Substitutions in a minibinder against a DUF3310 domain-containing protein

The target is a DUF3310 domain-containing protein from Hyphomicrobiales: MNPSDEFLESPKAGLLRTLGFQDRSTGIVVDGRKIPLSLFLHVNKLTDFQHTIIKRVLDIEATQEDYSAAIQQIQHQADQLTRANWKPNKVDGDAVNRPDHYERFAIEPTFFARENGITWNLGNFLKYMCRFPFKNGVEDLRKAARYLAMEVRFLDGLQDWSR

The starting binder, which is the first template: ELLEFKSAEELNIFVMALKYEANQKFGPTKGMSPETEKYVRKTLKERADFTDDEADFVILYLRYLTPETLKEGYEKYQKMLAQ

Backbone model:
Amino acid sequence: MNPSDEFLESPKAGLLRTLGFQDRSTGIVVDGRKIPLSLFLHVNKLTDFQHTIIKRVLDIEATQEDYSAAIQQIQHQADQLTRANWKPNKVDGDAVNRPDHYERFAIEPTFFARENGITWNLGNFLKYMCRFPFKNGVEDLRKAARYLAMEVRFLDGLQDWSR
Amino acid sequence: ELLEFKSAEELNIFVMALKYEANQKFGPTKGMSPETEKYVRKTLKERADFTDDEADFVILYLRYLTPETLKEGYEKYQKMLAQ
Repeated sequence: MNPSDEFLESPKAGLLRTLGFQDRSTGIVVDGRKIPLSLFLHVNKLTDFQHTIIKRVLDIEATQEDYSAAIQQIQHQADQLTRANWKPNKVDGDAVNRPDHYERFAIEPTFFARENGITWNLGNFLKYMCRFPFKNGVEDLRKAARYLAMEVRFLDGLQDWSR
Repeated sequence: ELLEFKSAEELNIFVMALKYEANQKFGPTKGMSPETEKYVRKTLKERADFTDDEADFVILYLRYLTPETLKEGYEKYQKMLAQ
């Protein structure tokens, strides 16, 4: 790590890295009109946990085994945060010092889902995975896992998958 | 005459400001109008030393930014200029 302090990155190189230019070959891009998964993950300043889980589930090669593993990881994290009495950092629009758009995403999760044709279940998974640090905390993590489980049930052909 | 930026963040607010200003000039559209795209690409290549591939990726980024994020970037750029 210390040698990198002496090897300064140009502003251009830094911006491209921050936007995920080095990873642009991954994911969902079709015909150039879709938002790459790598771009979405890099510009929204997600935590390592959010990044890891969302990438596992939304990768183009993701399997039902990946979904099941992600569900367990989400529930484990939710359990840990509950035991720690962790609370989300809600920003309710303090108009004096912090405008209500302070915690907004650079690329909206629901817009990303719609533009990429992501299923309703996975779209809701993404929404709750992105917002849990800023809104309903552990409750949102539980919801994300639930929508992912609904997707697994749908893929298994269960007629009552939405239950 | 290349522009100089102190950081990736300064360059980021500059590119957002380019699209914001182009939207005022050419009219806003969902995504990016052909006129805005040409203007941004030309500026990035001529003033910030971008290759075509690099400019295309920034244009893809700019295409999907929310209006709120874009406006905030423009406002930051204006504040940076006032310093």

All structures and binding effects here are computational predictions, not experimental measurements.

1. Would you be able to tell me whether S7→T, N12→Y, F50→Y and L60→F damage the interface? Binder S7 grazes target P11, N12 meets target L15, F50 lies against target K12, and L60 touches target P36 and L39. Prediction: Yes, binding likely suffers greatly. No reliable complex emerges, so contacts cannot show which enlarged side chain is responsible. The template stays.

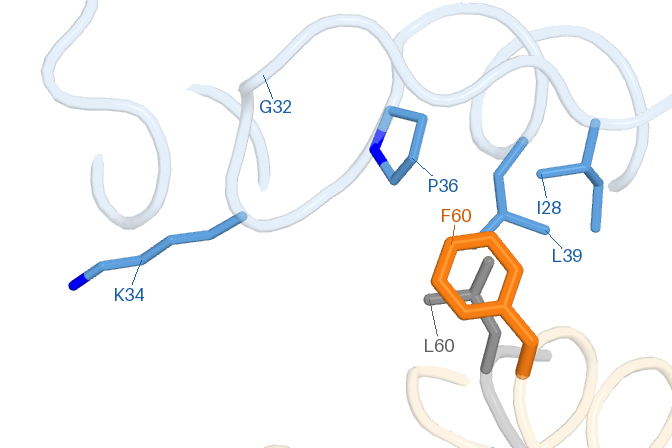
L60→F near target P36 and L39, with the old side chain gray, the new one orange and target residues blue. Only one of the repeated predictions is pictured each time, with dashes for its possible hydrogen bonds; only those that persist from model to model count as bonds in the text.

2. True or false: F5→A, L11→Q, V58→A and L65→F strengthen binding. Binder F5 touches target P11, L11 covers target K12 and L15, V58 brushes target L16, and L65 meets target A106. Prediction: False; modelled binding gets much weaker, and the binder's placement is uncertain. Removing nonpolar surface at positions 5, 11 and 58 may be the cost.

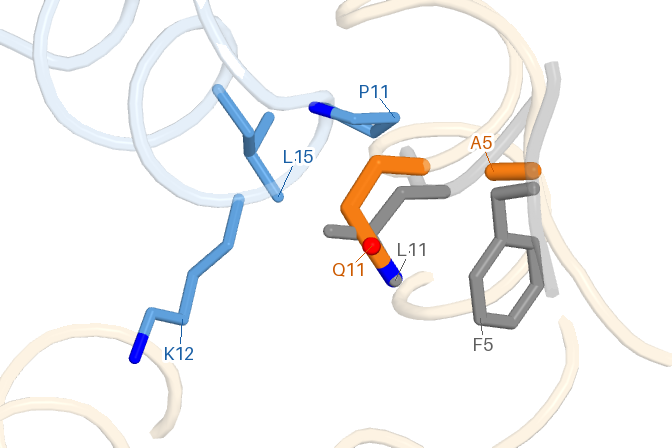
L11→Q and F5→A beside target P11, K12 and L15.

3. Is it correct to say that the variant with V58→I, Y61→K and E72→A outperforms the template? Binder Y61, in helix 3, rests on target L19, L39 and V43, while V58 and E72 only skim target L16 and H101, respectively. Prediction: Incorrect; it underperforms badly, with no dependable binding position. Putting a charged lysine against a hydrophobic patch is a plausible cause.

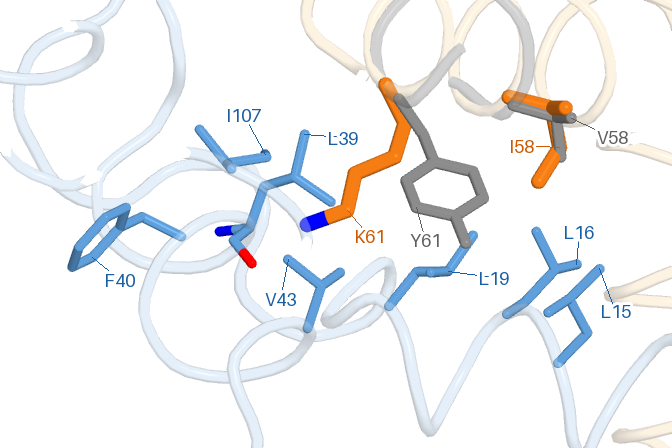
Y61→K and V58→I near target L16, L19, L39 and V43.

4. Characterise the binding outcome of D53→E, L60→F and Y64→F, all in helix 3. Binder D53 touches target F21 and forms a salt bridge with target R24, L60 meets target P36 and L39, and Y64 meets target I35, I107 and F111. Prediction: Improved binding, and this design becomes the template. E53 keeps F21 but now hydrogen-bonds to the R24 backbone, near the like-charged target D23. F60 rests on L39, F64 contacts target A106 and I107, and binder Y61 gains target H42. Phenylalanines may suit this nonpolar surface, although L60→F also appears in design 1 and cannot be credited alone.

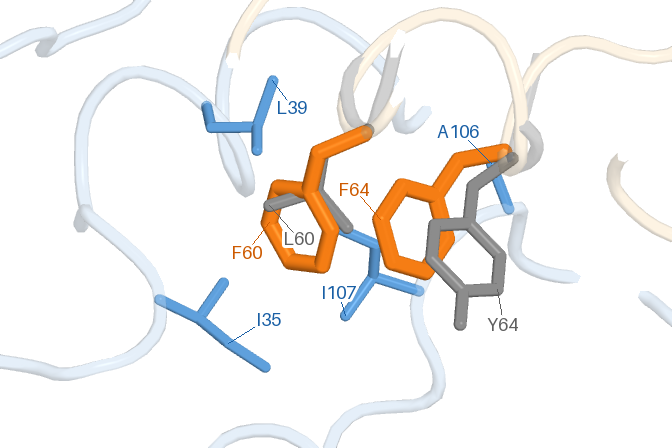
Y64→F and L60→F with target I35, L39, A106 and I107.

5. Do L11→F, N12→D, T29→V and V58→L damage the interface? In helix 1, binder L11 covers target K12 and L15, and N12 touches target L15. T29 has no lasting target contact, and V58 brushes target L16. Prediction: No, they likely benefit binding, and all are carried into the new template. F11 additionally reaches target P11, and D12 adds a hydrogen bond to target H42. V29 stays off the interface, while L58 grazes target L15 and L19. Binder F64 trades target A106 for F111. The broader ring and the new hydrogen bond may both contribute.

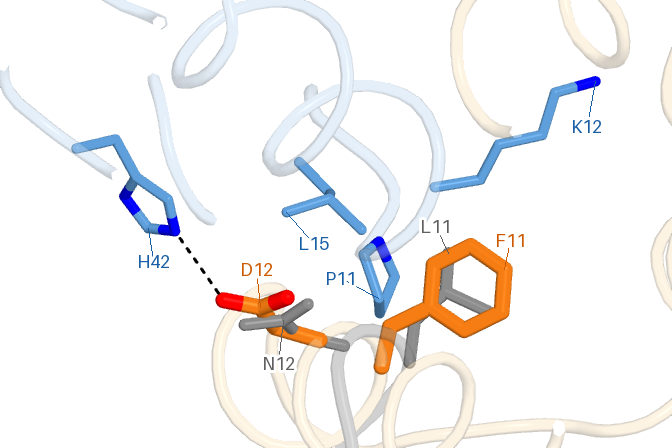
L11→F and N12→D with target P11, K12, L15 and H42.

6. True or false: F11→L, F57→V and Y61→F strengthen binding. Binder F11 covers target P11, K12 and L15, and F57 spans target L19, G20, F21 and P36. Y61 contacts target L19, L39 and V43 and hydrogen-bonds to target H42. Prediction: False; computed binding falls sharply, and no credible complex forms. Valine probably cannot fill the space of the F57 ring, and F61 lacks tyrosine's hydrogen-bonding hydroxyl.

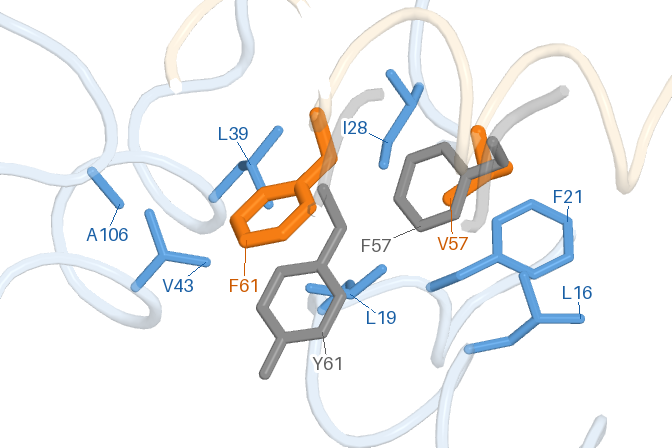
F57→V and Y61→F among target L19, F21, L39 and V43.

7. Is it correct that the variant with A8→V, F50→Y and F64→H outperforms the template? Binder A8 sits against target G14 and L15, F50 against target K12, and F64 against target L39, I107 and F111. Prediction: Incorrect; it falls far short. V8 adds target P11, and Y50 reaches target L16 and hydrogen-bonds to the K12 backbone. However, H64 keeps only I107, and binder D12 loses its bond to target H42. These losses may outweigh the gains, with polar histidine a poor match for a greasy patch.

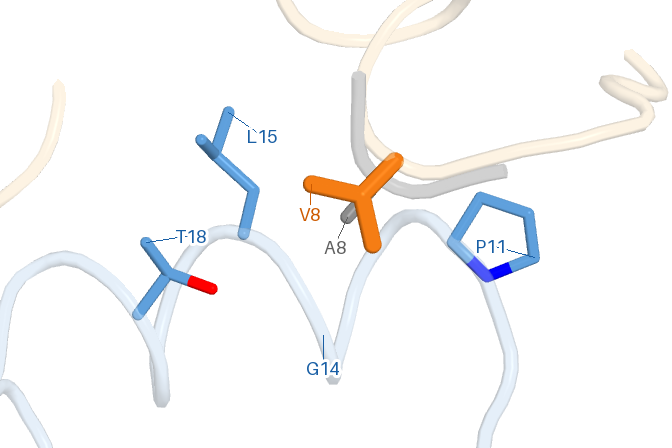
A8→V beside target P11, G14 and L15.

8. Characterise the binding outcome of F11→I, E53→D and F64→M. Binder F11 lies over target P11, K12 and L15, E53 touches target F21, and F64 meets target L39, I107 and F111. Prediction: Severely impaired binding. I11 and D53 keep the same partners, but M64 loses L39, and binder E54 loses its salt bridge to target K12. Flat rings may fit better at 11 and 64, though the contacts hardly explain so large a drop.

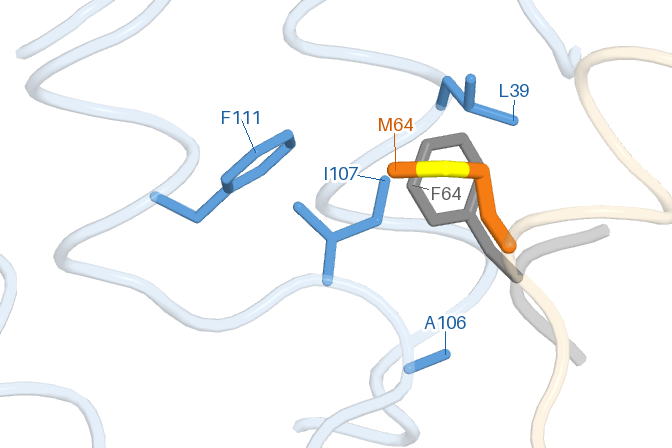
F64→M near target L39, I107 and F111.

9. Can you tell me whether F11→L, A48→Y, F57→T and G73→L damage the interface? Binder F11 covers target P11, K12 and L15, and F57 covers target L19, G20, F21 and P36. A48, in helix 2, grazes target K12, and G73, in helix 4, makes no consistent contact. Prediction: Yes, binding likely suffers heavily, with no trustworthy placement of the binder. Like valine, threonine may be too small for position 57.

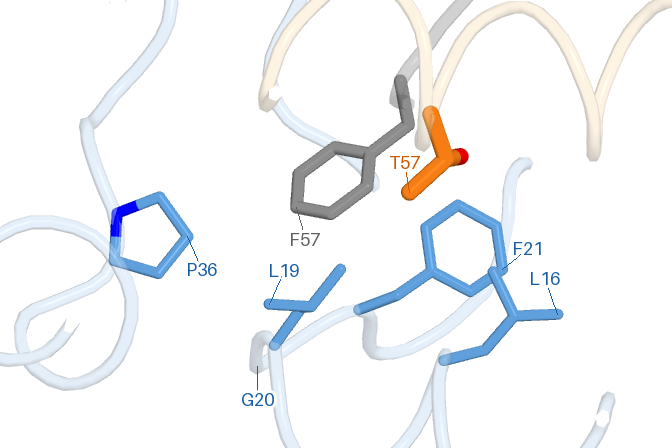
F57→T facing target L19, G20, F21 and P36.

10. True or false: F11→Y, F50→A, F64→L and L65→T strengthen binding. Binder F11 meets target P11, K12 and L15, and F50 also leans on K12. F64 meets target L39, I107 and F111, and the loop residue L65 now touches target V43. Prediction: False; modelled binding gets weaker. Y11 keeps its partners, but A50 only skims K12, L64 loses F111, and T65 leaves the target. Thinner hydrophobic contact probably outweighs a new salt bridge between binder D49 and target K12.

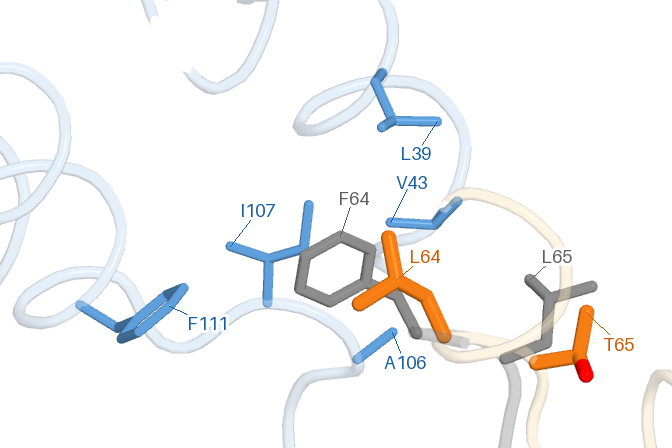
F64→L and L65→T near target L39, V43, I107 and F111.

11. Is it correct to say that D12→Q, E53→D and F57→Y together outperform the template? Binder D12 touches target L15 and hydrogen-bonds to target H42, E53 touches target F21, and F57 spans target L19, G20, F21 and P36. Prediction: Incorrect; the variant underperforms by a wide margin. D53 forms a salt bridge with target R24, and Y57 hydrogen-bonds to the L19 and G20 backbone. Yet Y57 loses P36 and Q12 loses the H42 bond, so the new polar contacts apparently fail to compensate.

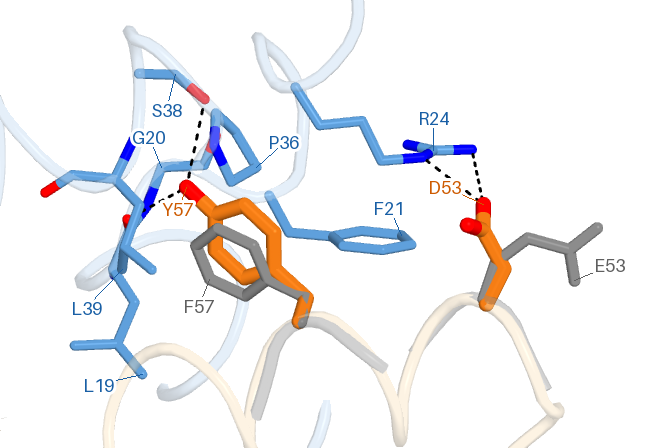
F57→Y and E53→D with target L19, G20, F21, R24 and P36.

12. Characterise the binding outcome of D49→E, F57→Y and F64→Q. The backbone of binder D49 hydrogen-bonds to target K12, F57 covers target L19, G20, F21 and P36, and F64 covers target L39, I107 and F111. Prediction: Greatly impaired binding. E49 preserves the backbone bond. Y57 again bonds to the L19 backbone and loses P36, while Q64 retains only I107. Both 57 and 64 seem to prefer nonpolar rings.

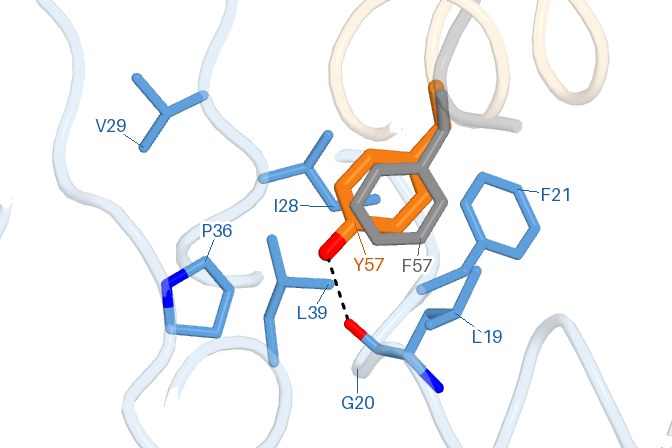
F57→Y beside target L19, G20, F21 and P36.

13. Would F11→L, A48→L and F60→L damage the interface? Binder F11 contacts target P11, K12 and L15, A48 brushes target K12, and F60 rests on target L39. Prediction: Yes, binding likely suffers. Each leucine keeps its predecessor's partners, but binder F5 loses target P11 and binder D12 loses its bond to target H42. The smaller side chains may seat helix 1 differently.

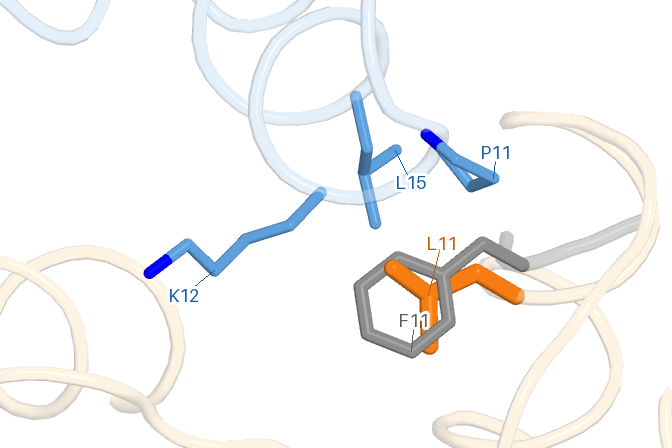
F11→L against target P11, K12 and L15.

14. True or false: A48→V, E53→S and F57→Q strengthen binding. Binder A48 skims target K12, E53 touches target F21, and F57 spans target L19, G20, F21 and P36. Prediction: False; computed binding weakens. V48 gains contact and a backbone hydrogen bond with K12, but S53 disengages and Q57 keeps only F21. Binder E54 also loses F21 and its K12 salt bridge. Reduced coverage around F21 is a likely cause.

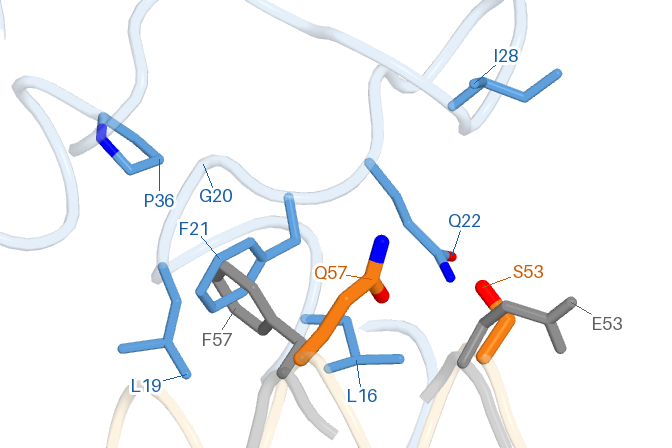
F57→Q and E53→S near target L19, G20, F21 and P36.

15. Is it correct that the variant with K30→R, D49→S, F50→L and Y61→H outperforms the template? Binder K30 grazes target E103, while the D49 backbone and F50 engage target K12. Y61 sits on target L19, L39 and V43 and bonds to target H42. Prediction: Incorrect; it does far worse and yields no convincing complex. Histidine may be too small and polar to replace Y61, though the other substitutions could share the blame.

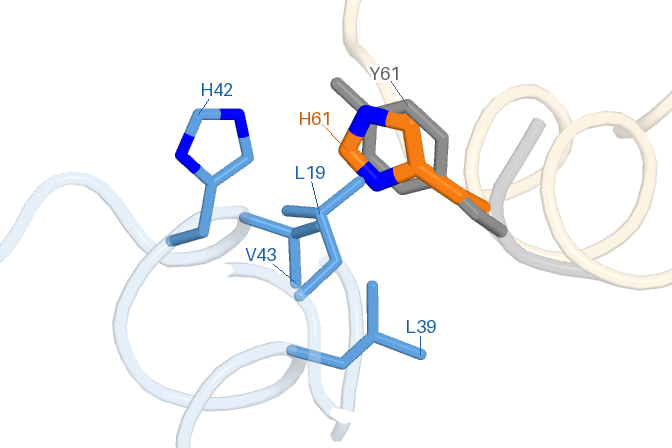
Y61→H among target L19, L39, H42 and V43.

The best binder is design 5, predicted to bind far better than the start, with a confidently modelled interface. It carries L11→F, N12→D, T29→V, D53→E, V58→L, L60→F and Y64→F: ELLEFKSAEEFDIFVMALKYEANQKFGPVKGMSPETEKYVRKTLKERADFTDEEADFLIFYLRFLTPETLKEGYEKYQKMLAQ

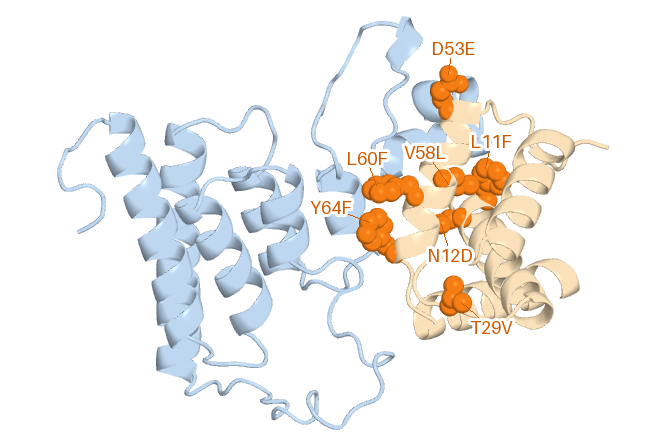
The final complex, with the target pale blue, the binder pale orange and side chains that differ from the start as orange spheres.

What does this target want from a binder? The predictions favor an aromatic face on helix 3: F57 over target L19, G20, F21 and P36, F60 on target L39, Y61 on target L19, L39 and V43, and F64 on target L39, I107 and F111. On helix 1, they favor F11 over target P11, K12 and L15, with a small A8 nearby. Polar support comes from binder D12 and Y61 bonding to target H42, and from binder E54 and the D49 backbone engaging target K12, which F50 also touches.

The predictions argue against smaller or more polar residues at 57 and 64, against replacing F11 or Y61, and against trading hydrophobic coverage for extra hydrogen bonds. Because substitutions always come in groups, these preferences are inferences, best supported at 11, 57, 61 and 64, where several alternatives are tested.